# Fitting a minibinder to a helix-turn-helix domain

The surface this binder covers is a strip of leucine, isoleucine, methionine and phenylalanine side chains, carried on helices and bordered by charged residues. It belongs to a helix-turn-helix domain from Bacillota. The binder has 64 residues and lays two helices against it.

Target sequence: MDKEQELLLKIINLAEERMSLLKSDNKNNSLNWEKINKRIKEIPLEIEVLKNELFSLLGNSKAKEKATYLDMLNQDEVAKKLGTTKQNISVLREIGLIQAIKTGKGFMFSQREIERFQEIYRGCDVSNKVKALESYKKRGSN

Starting binder: MDEEISEEFLEKAKEILKKIFKIRRKLKKNKGDGDDDEHFKEKIYKLIKKLFKLIDQVLFAADQ

In silico complex, binder last:
């Protein structure tokens, strides 16, 4: 089985595993609960890594042409896209306003998460920690 | 409720995966005649994008 087929199978199997874990979520003993919840949160991150590996194998010209929202951005790329500093992105990540995927190469951000951040905090001042926390308190009650 | 929607999306994703594998077998069997290869590769790429959309819906529906 070639590498493309292997990656596709891994992605589907991970999605199925996550579904199964969510179905078992409420039955549990306390010893397994933290382990199950950790795995449920890790799987989407693993799927995004596999998606990026597959697109790299399929040839960069097609993926580059679409500038797809499935692309993962590193912290520097996110800073440029949002018109802010890399340090401010770190602050926003730490206080939870932008969700990141922790990989062996650092933190990566999905295009979907960045768009979600832009929608939620449209018109809000998130230029420093104090202002970002004030905005978070107003929006995070959701 | 949301679990049934997730299961439907996952089953659709598996069907698309089968289509992708079927086309890849045709690609190998034809020994890569240039024109046919390009058409099959483009079809596979489109199916992969559709597959990933369905996988995202599986993950999103299960979280909500």
């Amino acid at each position: 089985m070639d590498k493309e087929q292997e990656l596709l199978l891994k992605i589907i199997n991970l999605a199925e595993e996550r579904m199964s874990l969510l179905k078992s979520d409420n039955k549990n003993n306390s010893l397994n609960w933290e382990k199950i919840n950790k795995r449920i949160k890790e799987i989407p991150l693993e799927i995004e890594v596999l998606k990026n590996e597959l697109f790299s194998l399929l040839g960069n010209s097609k993926a580059k042409e679409k500038a797809t929202y499935l692309d993962m951005l590193n912290q520097d790329e996110v800073a440029k896209k949002l018109g802010t500093t890399k340090q401010n992105i770190s602050v926003l990540r730490e206080i939870g306003l932008i969700q990141a995927i922790k990989t062996g190469k650092g933190f990566m951000f999905s295009q979907r998460e960045i768009e979600r951040f832009q929608e939620i905090y449209r018109g809000c001042d998130v230029s420093n920690k104090v202002k970002a926390l004030e905005s978070y308190k107003k929006r995070g009650s959701n | 409720m949301d679990e049934e929607i997730s299961e439907e999306f996952l089953e659709k994703a598996k069907e698309i995966l089968k289509k992708i594998f079927k086309i890849r077998r045709k690609l190998k069997k034809n020994k890569g005649d240039g024109d046919d290869d390009e058409h099959f590769k483009e079809k596979i790429y489109k199916l992969i994008k559709k597959l990933f959309k369905l996988i995202d819906q599986v993950l999103f529906a299960a979280d909500q």

Every structure and every effect on binding described here is computed, not measured. Each round makes substitutions in the reference, the best binder so far, beginning with the starting design.

## 1. What happens with phenylalanine in place of Glu7, tyrosine in place of both Leu10 and Leu17, and glutamate in place of Lys49?

Glu7 pairs with target Lys23, Leu10 touches target Glu16 and Met19, and Leu17 covers target Leu8, Leu9 and Ile12. Lys49 has no regular partner.

Predicted affinity is much lower. The binder shifts, Phe7 loses contact, and binder Lys14 separates from target Glu16. Both tyrosines still reach the target but may be too bulky for the original fit.

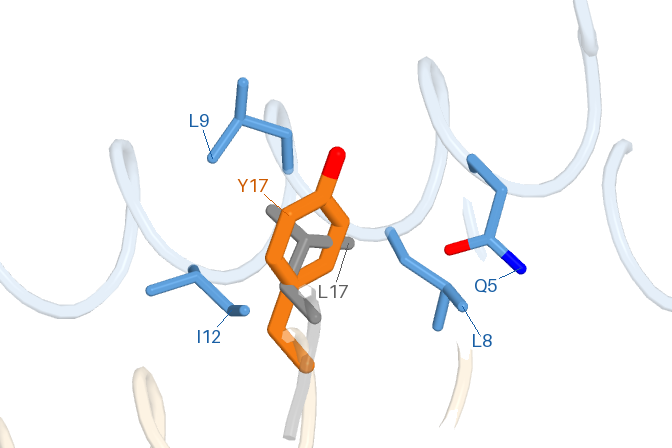
Tyrosine (orange) in place of Leu17 (gray), with target Gln5, Leu8, Leu9 and Ile12 (blue). The close-ups each come from a single predicted structure, whose polar contacts are dashed; the discussion ignores those that don't recur across predictions.

## 2. What about valine in place of Ile20, proline in place of Phe52, alanine in place of Asp56 and leucine in place of Phe60?

Ile20 touches target Leu8, Phe52 lies against target Ile11, Lys51, Leu54 and Phe55, and Asp56 pairs with that lysine. Phe60 is unengaged.

The calculation strongly disfavors the set and finds no reliable binding arrangement. Proline probably disrupts the second helix while removing a broad aromatic contact.

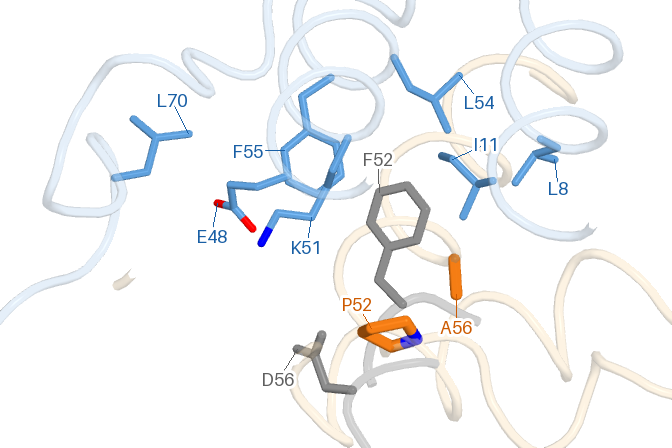
Proline in place of Phe52 and alanine in place of Asp56, with target Ile11, Glu48, Lys51, Leu54 and Phe55.

## 3. How do tryptophan in place of Glu3, serine in place of Glu7, alanine in place of Leu10 and isoleucine in place of Arg24 fare?

Both glutamates meet target Lys23, Leu10 touches target Glu16 and Met19, and Arg24 forms salt bridges with target Asp2 and Glu4.

This is computed to be very unfavorable. Trp3 still reaches the lysine, but Ser7 lets go, and Ala10 and Ile24 only graze the target. Lost packing and charge pairing plausibly add up.

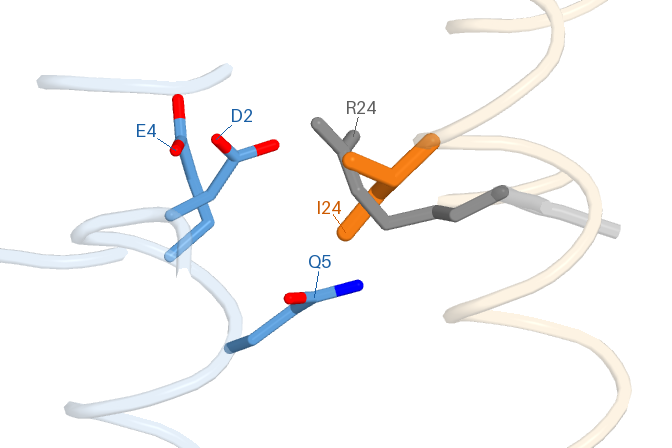
Isoleucine in place of Arg24, with target Asp2, Glu4 and Gln5.

## 4. What comes of alanine in place of Arg25, tyrosine in place of Gly34, glutamate in place of Asp35 and phenylalanine in place of Leu51?

Only Leu51 has a consistent contact, with target Ile12.

Predicted affinity is higher, and all four substitutions enter the reference. Phe51 spans target Leu8, Ile11 and Ile12. Fuller coverage of this nonpolar patch is the likeliest explanation, though the round does not isolate it.

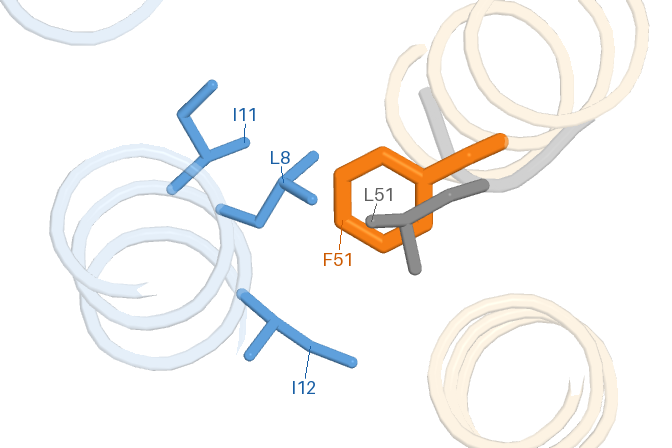
Phenylalanine in place of Leu51, with target Leu8, Ile11 and Ile12.

## 5. What do methionine in place of Leu17 and aspartate in place of Phe51 do?

Both original residues touch target Leu8 and Ile12, and Phe51 also reaches target Ile11.

The pair is strongly disfavored by the calculation, which cannot place the binder with confidence. Burying a charge among nonpolar side chains is probably costly.

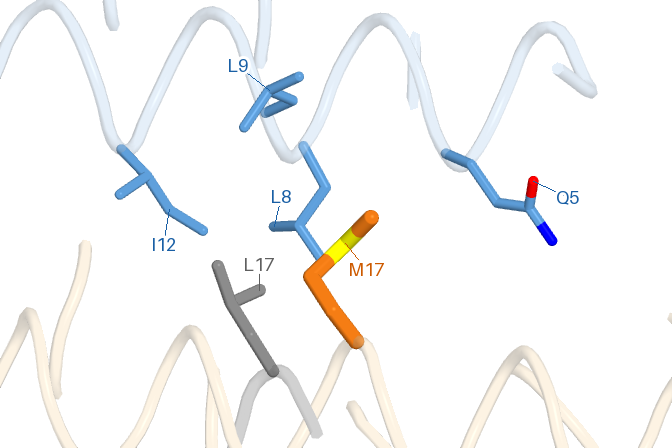
Methionine in place of Leu17, with target Gln5, Leu8, Leu9 and Ile12.

## 6. What about asparagine in place of Phe21 and threonine in place of Tyr45?

Phe21 rests on target Gln5 and Leu9, and Tyr45 on target Phe55.

Predicted affinity is essentially unchanged, so the reference stays. Asn21 hydrogen-bonds to target Gln5, while Thr45 brushes target Leu58. The new bond may offset lost packing.

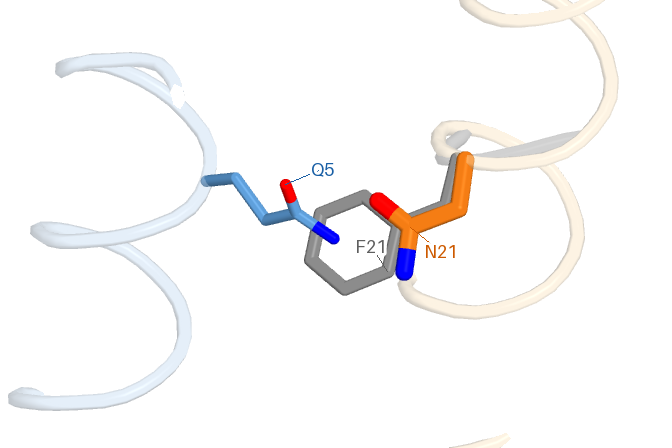
Asparagine in place of Phe21 beside target Gln5, with the old binder overlaid on the new pose.

## 7. What happens with valine in place of Asp37 and glutamate in place of Asp56?

Asp37 has no regular partner. Asp56 pairs with target Lys51 but sits near the negative target Glu48.

The calculation finds little difference, and neither substitution is kept. Glu56 retains the salt bridge and avoids the like charge, a gain perhaps cancelled by reduced packing at binder Ile55 and Leu59.

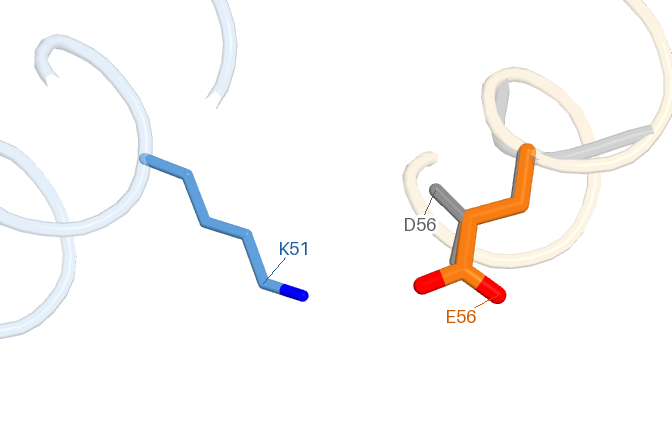
Glutamate in place of Asp56 beside target Lys51, with the old binder overlaid on the new pose.

## 8. How do tryptophan in place of Phe52 and tyrosine in place of Ala62 fare?

Phe52 contacts target Ile11, Lys51, Leu54 and Phe55, while Ala62 skims target Leu22.

Predicted affinity is lower. Tyr62 settles against target Met19 and Leu22, but Trp52 misses target Ile11, and binder Tyr45 and Ile48 lose contacts. The larger ring may push its neighbors away.

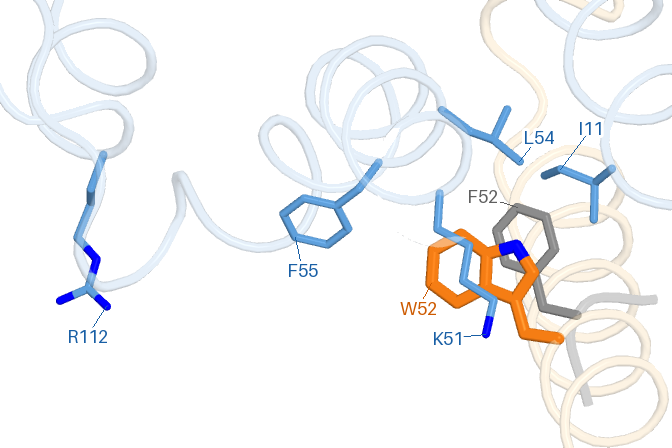
Tryptophan in place of Phe52, with target Ile11, Lys51, Leu54 and Phe55.

## 9. What do glutamate in place of Lys14 and glutamine in place of Asp56 do?

Lys14 forms a salt bridge with target Glu16, as Asp56 does with target Lys51.

The change is computed to be unfavorable. Glu14 now faces a like charge and Gln56 hardly reaches the lysine, suggesting that at least one of these pairings matters.

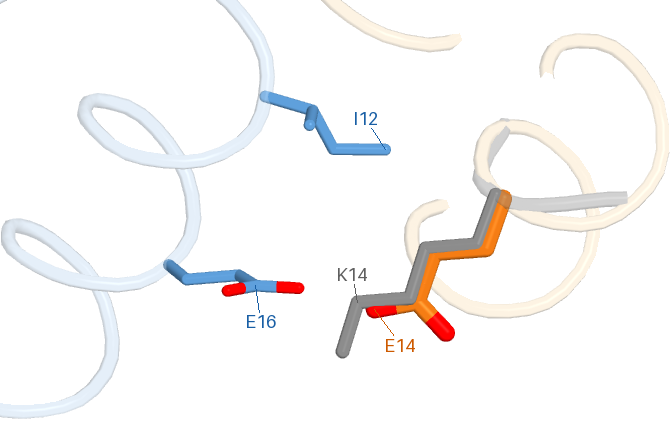
Glutamate in place of Lys14 beside target Ile12 and Glu16, with the old binder overlaid on the new pose.

## 10. What comes of glutamate in place of Lys14, leucine in place of Ile20, asparagine in place of Phe51 and tryptophan in place of Phe52?

Lys14 pairs with target Glu16. The others together cover target Leu8, Ile11, Ile12, Lys51, Leu54 and Phe55.

Predicted affinity is far lower, and no dependable complex emerges. A polar residue in the nonpolar center probably compounds two substitutions already seen in disfavored sets.

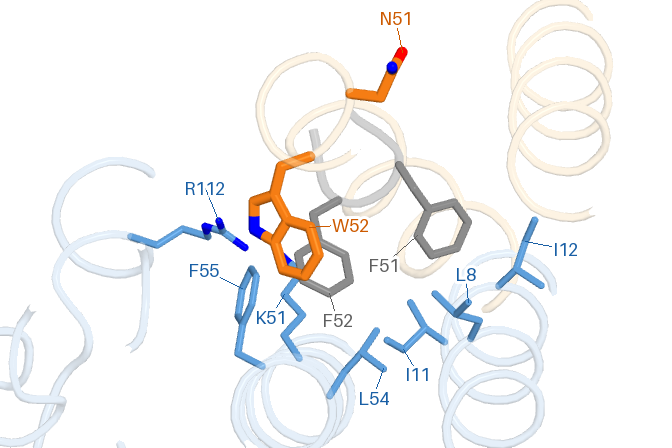
Tryptophan in place of Phe52 and asparagine in place of Phe51, overlaid on the earlier pose, with target Leu8, Ile11, Ile12, Leu54 and Phe55.

## 11. What about lysine in place of Arg24, phenylalanine in place of Tyr45, isoleucine in place of Phe51 and glutamate in place of Asp56?

Arg24 and Asp56 pair with target Glu4 and Lys51, respectively. Tyr45 meets target Phe55, and Phe51 covers target Leu8, Ile11 and Ile12.

The calculation disfavors this combination. Both salt bridges survive and Phe45 moves to target Leu58, but Ile51 reaches only target Ile12. That reduced coverage is a plausible cause.

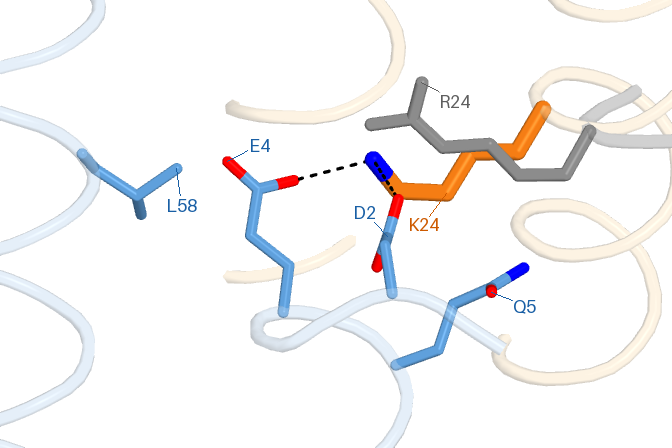
Lysine in place of Arg24, with target Asp2, Glu4 and Gln5.

## 12. What happens with methionine in place of both Glu7 and Lys49?

Glu7 touches target Met19 and pairs with target Lys23, while Lys49 just grazes target Phe55.

The pair is computed to be favorable and joins the reference. Met7 lies against target Met19, Met49 against target Phe55, and binder Met1 now reaches target Leu22 and Lys23. Added packing at both ends of the strip seems to outweigh the lost salt bridge.

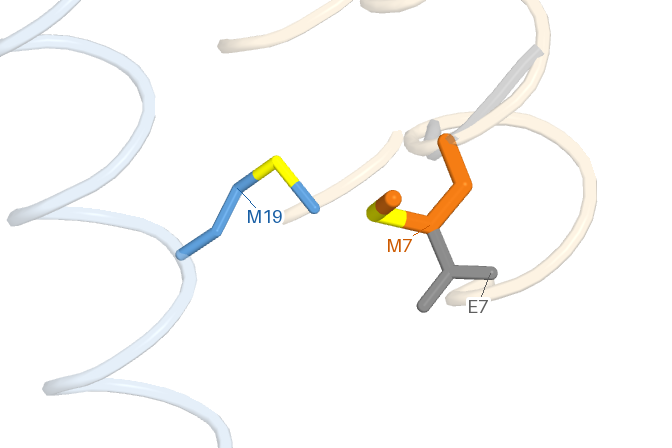
Methionine in place of Glu7 beside target Met19, with the old binder overlaid on the new pose.

## 13. How do isoleucine in place of Leu17 and glutamate in place of Asp56 fare?

Leu17 touches target Leu8 and Ile12, and Asp56 pairs with target Lys51.

Predicted affinity is lower. Ile17 keeps its partners, but the salt bridge fades and binder Ile55 loses target Ile12 and Ala15. Isoleucine's branching near the backbone may disturb the fit at position 17.

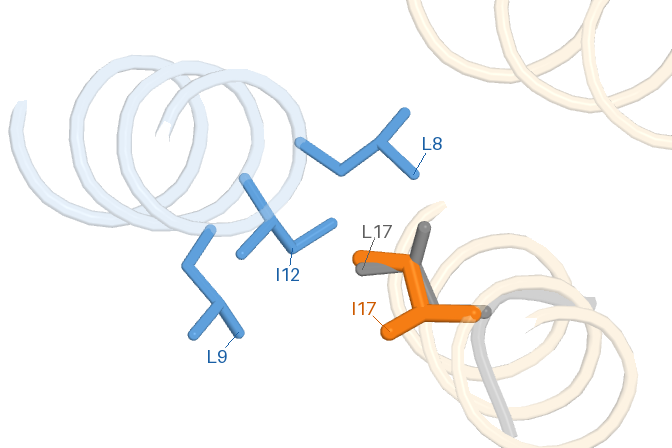
Isoleucine in place of Leu17 beside target Leu8, Leu9 and Ile12, with the old binder overlaid on the new pose.

## 14. What do tyrosine in place of Phe9 and tryptophan in place of Phe52 do?

Phe9 makes no lasting contact, while Phe52 meets target Lys51, Leu54 and Phe55.

The calculation strongly disfavors the pair. Tyr9 stays unengaged and Trp52 keeps those partners, but binder Ile48 loses target Leu54, as in round 8. Crowding is again plausible, although the contacts do not explain so large a drop.

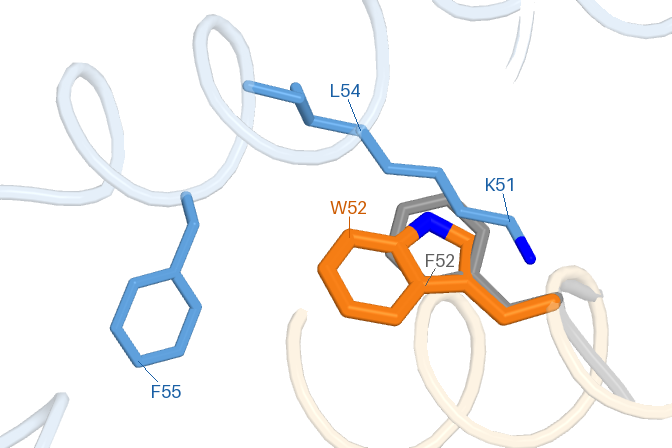
Tryptophan in place of Phe52 beside target Lys51, Leu54 and Phe55, with the old binder overlaid on the new pose.

## 15. What comes of glutamine in place of Glu3, tyrosine in place of Phe51, alanine in place of Val58 and arginine in place of Ala61?

Glu3 pairs with target Lys23, Phe51 covers the nonpolar center, and Val58 touches target Met19. Ala61 is unengaged.

Predicted affinity is lower. Tyr51 hydrogen-bonds to the backbone of target Leu8 and Ile12, but Gln3 makes only glancing contacts and Ala58 loses its partner. The new bonds may not repay those losses and the burial of a hydroxyl.

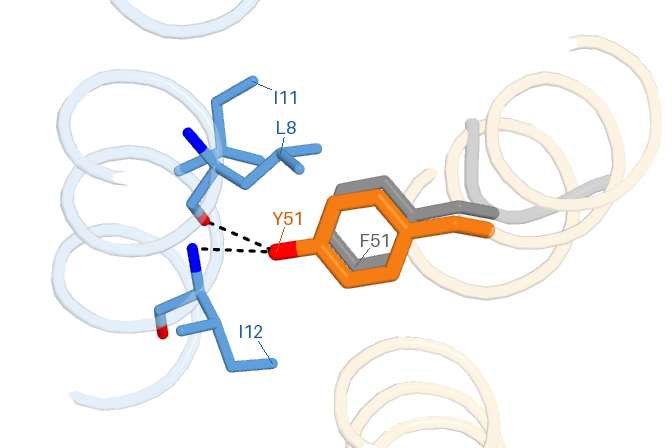
Tyrosine in place of Phe51, with target Leu8, Ile11 and Ile12.

## 16. What about asparagine in place of Leu17, alanine in place of Arg24, leucine in place of Lys28 and methionine in place of Gln57?

Leu17 touches target Leu8 and Ile12, while Arg24 and Lys28 pair with target Glu4 and Asp2, respectively. Gln57 has no regular partner.

This set is computed to be highly unfavorable. The binder shifts and both salt bridges vanish. Asn17 hydrogen-bonds to target Gln5 but probably suits its nonpolar neighbors poorly.

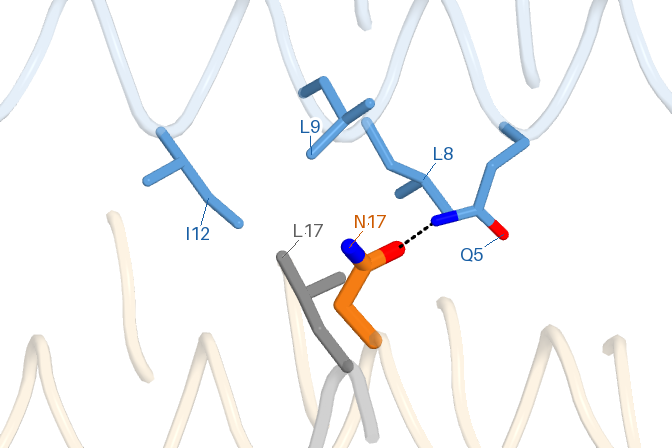
Asparagine in place of Leu17, with target Gln5, Leu8, Leu9 and Ile12.

## 17. What happens with alanine in place of Leu10 and tyrosine in place of Asp63?

Leu10 rests on target Ile12 and Glu16, and Asp63 pairs with target Arg18.

The calculation disfavors the change. Ala10 touches target Met19 instead, and Tyr63 merely brushes target Arg18 and Leu22. Thinner packing and the missing salt bridge could both contribute.

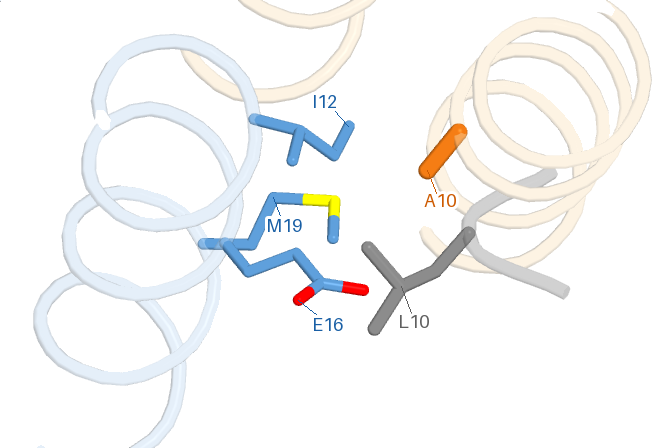
Alanine in place of Leu10, with target Ile12, Glu16 and Met19.

## 18. How do alanine in place of Met49, histidine in place of Lys53, methionine in place of Gln57 and glutamate in place of Gln64 fare?

Only Met49 has a consistent contact, with target Phe55.

Predicted affinity is lower. None of the new residues engages steadily, the binder shifts, and its Met1 leaves target Leu22 and Lys23. Losing Met49's contact may be responsible.

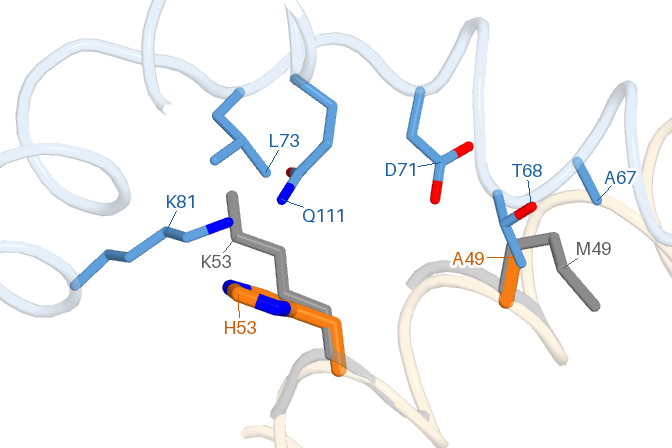
Histidine in place of Lys53 and alanine in place of Met49, with target Ala67, Thr68, Asp71 and Leu73 and the old binder overlaid on the new pose.

## What this target wants

The best design comes from round 12 and includes the substitutions of round 4. Its predicted affinity is much higher than the starting binder's, and its interface is modelled with confidence.

Final binder: MDEEISMEFLEKAKEILKKIFKIRAKLKKNKGDYEDDEHFKEKIYKLIMKFFKLIDQVLFAADQ

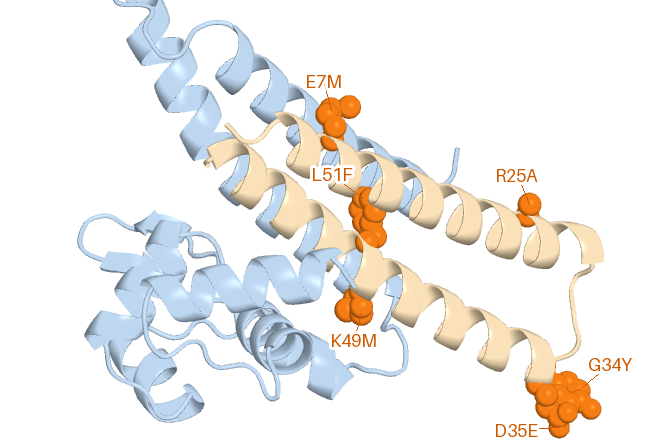
The final complex, with the target pale blue, the binder pale orange and side chains that differ from the start as orange spheres.

The predictions favor a closely fitted nonpolar center, with binder Leu10, Leu17, Phe51 and Ile55 over the patch formed by target Leu8, Ile11 and Ile12. Alongside, binder Ile48, Met49 and Phe52 cover target Leu54, Phe55 and Leu58, while binder Met7 and Val58 meet target Met19.

Around the rim they favor complementary charges: binder Lys14, Arg24 and Lys28 opposite target Glu16, Glu4 and Asp2, and binder Glu3, Asp56 and Asp63 opposite target Lys23, Lys51 and Arg18. Binder positions 21 and 45 appear to tolerate smaller polar residues.

Because substitutions always came in groups, lessons about single positions are inferences. With that caution, the predictions favor keeping leucine at binder positions 10 and 17, and avoiding a negative charge at 14, polar or smaller side chains at 51, and proline or tryptophan at 52.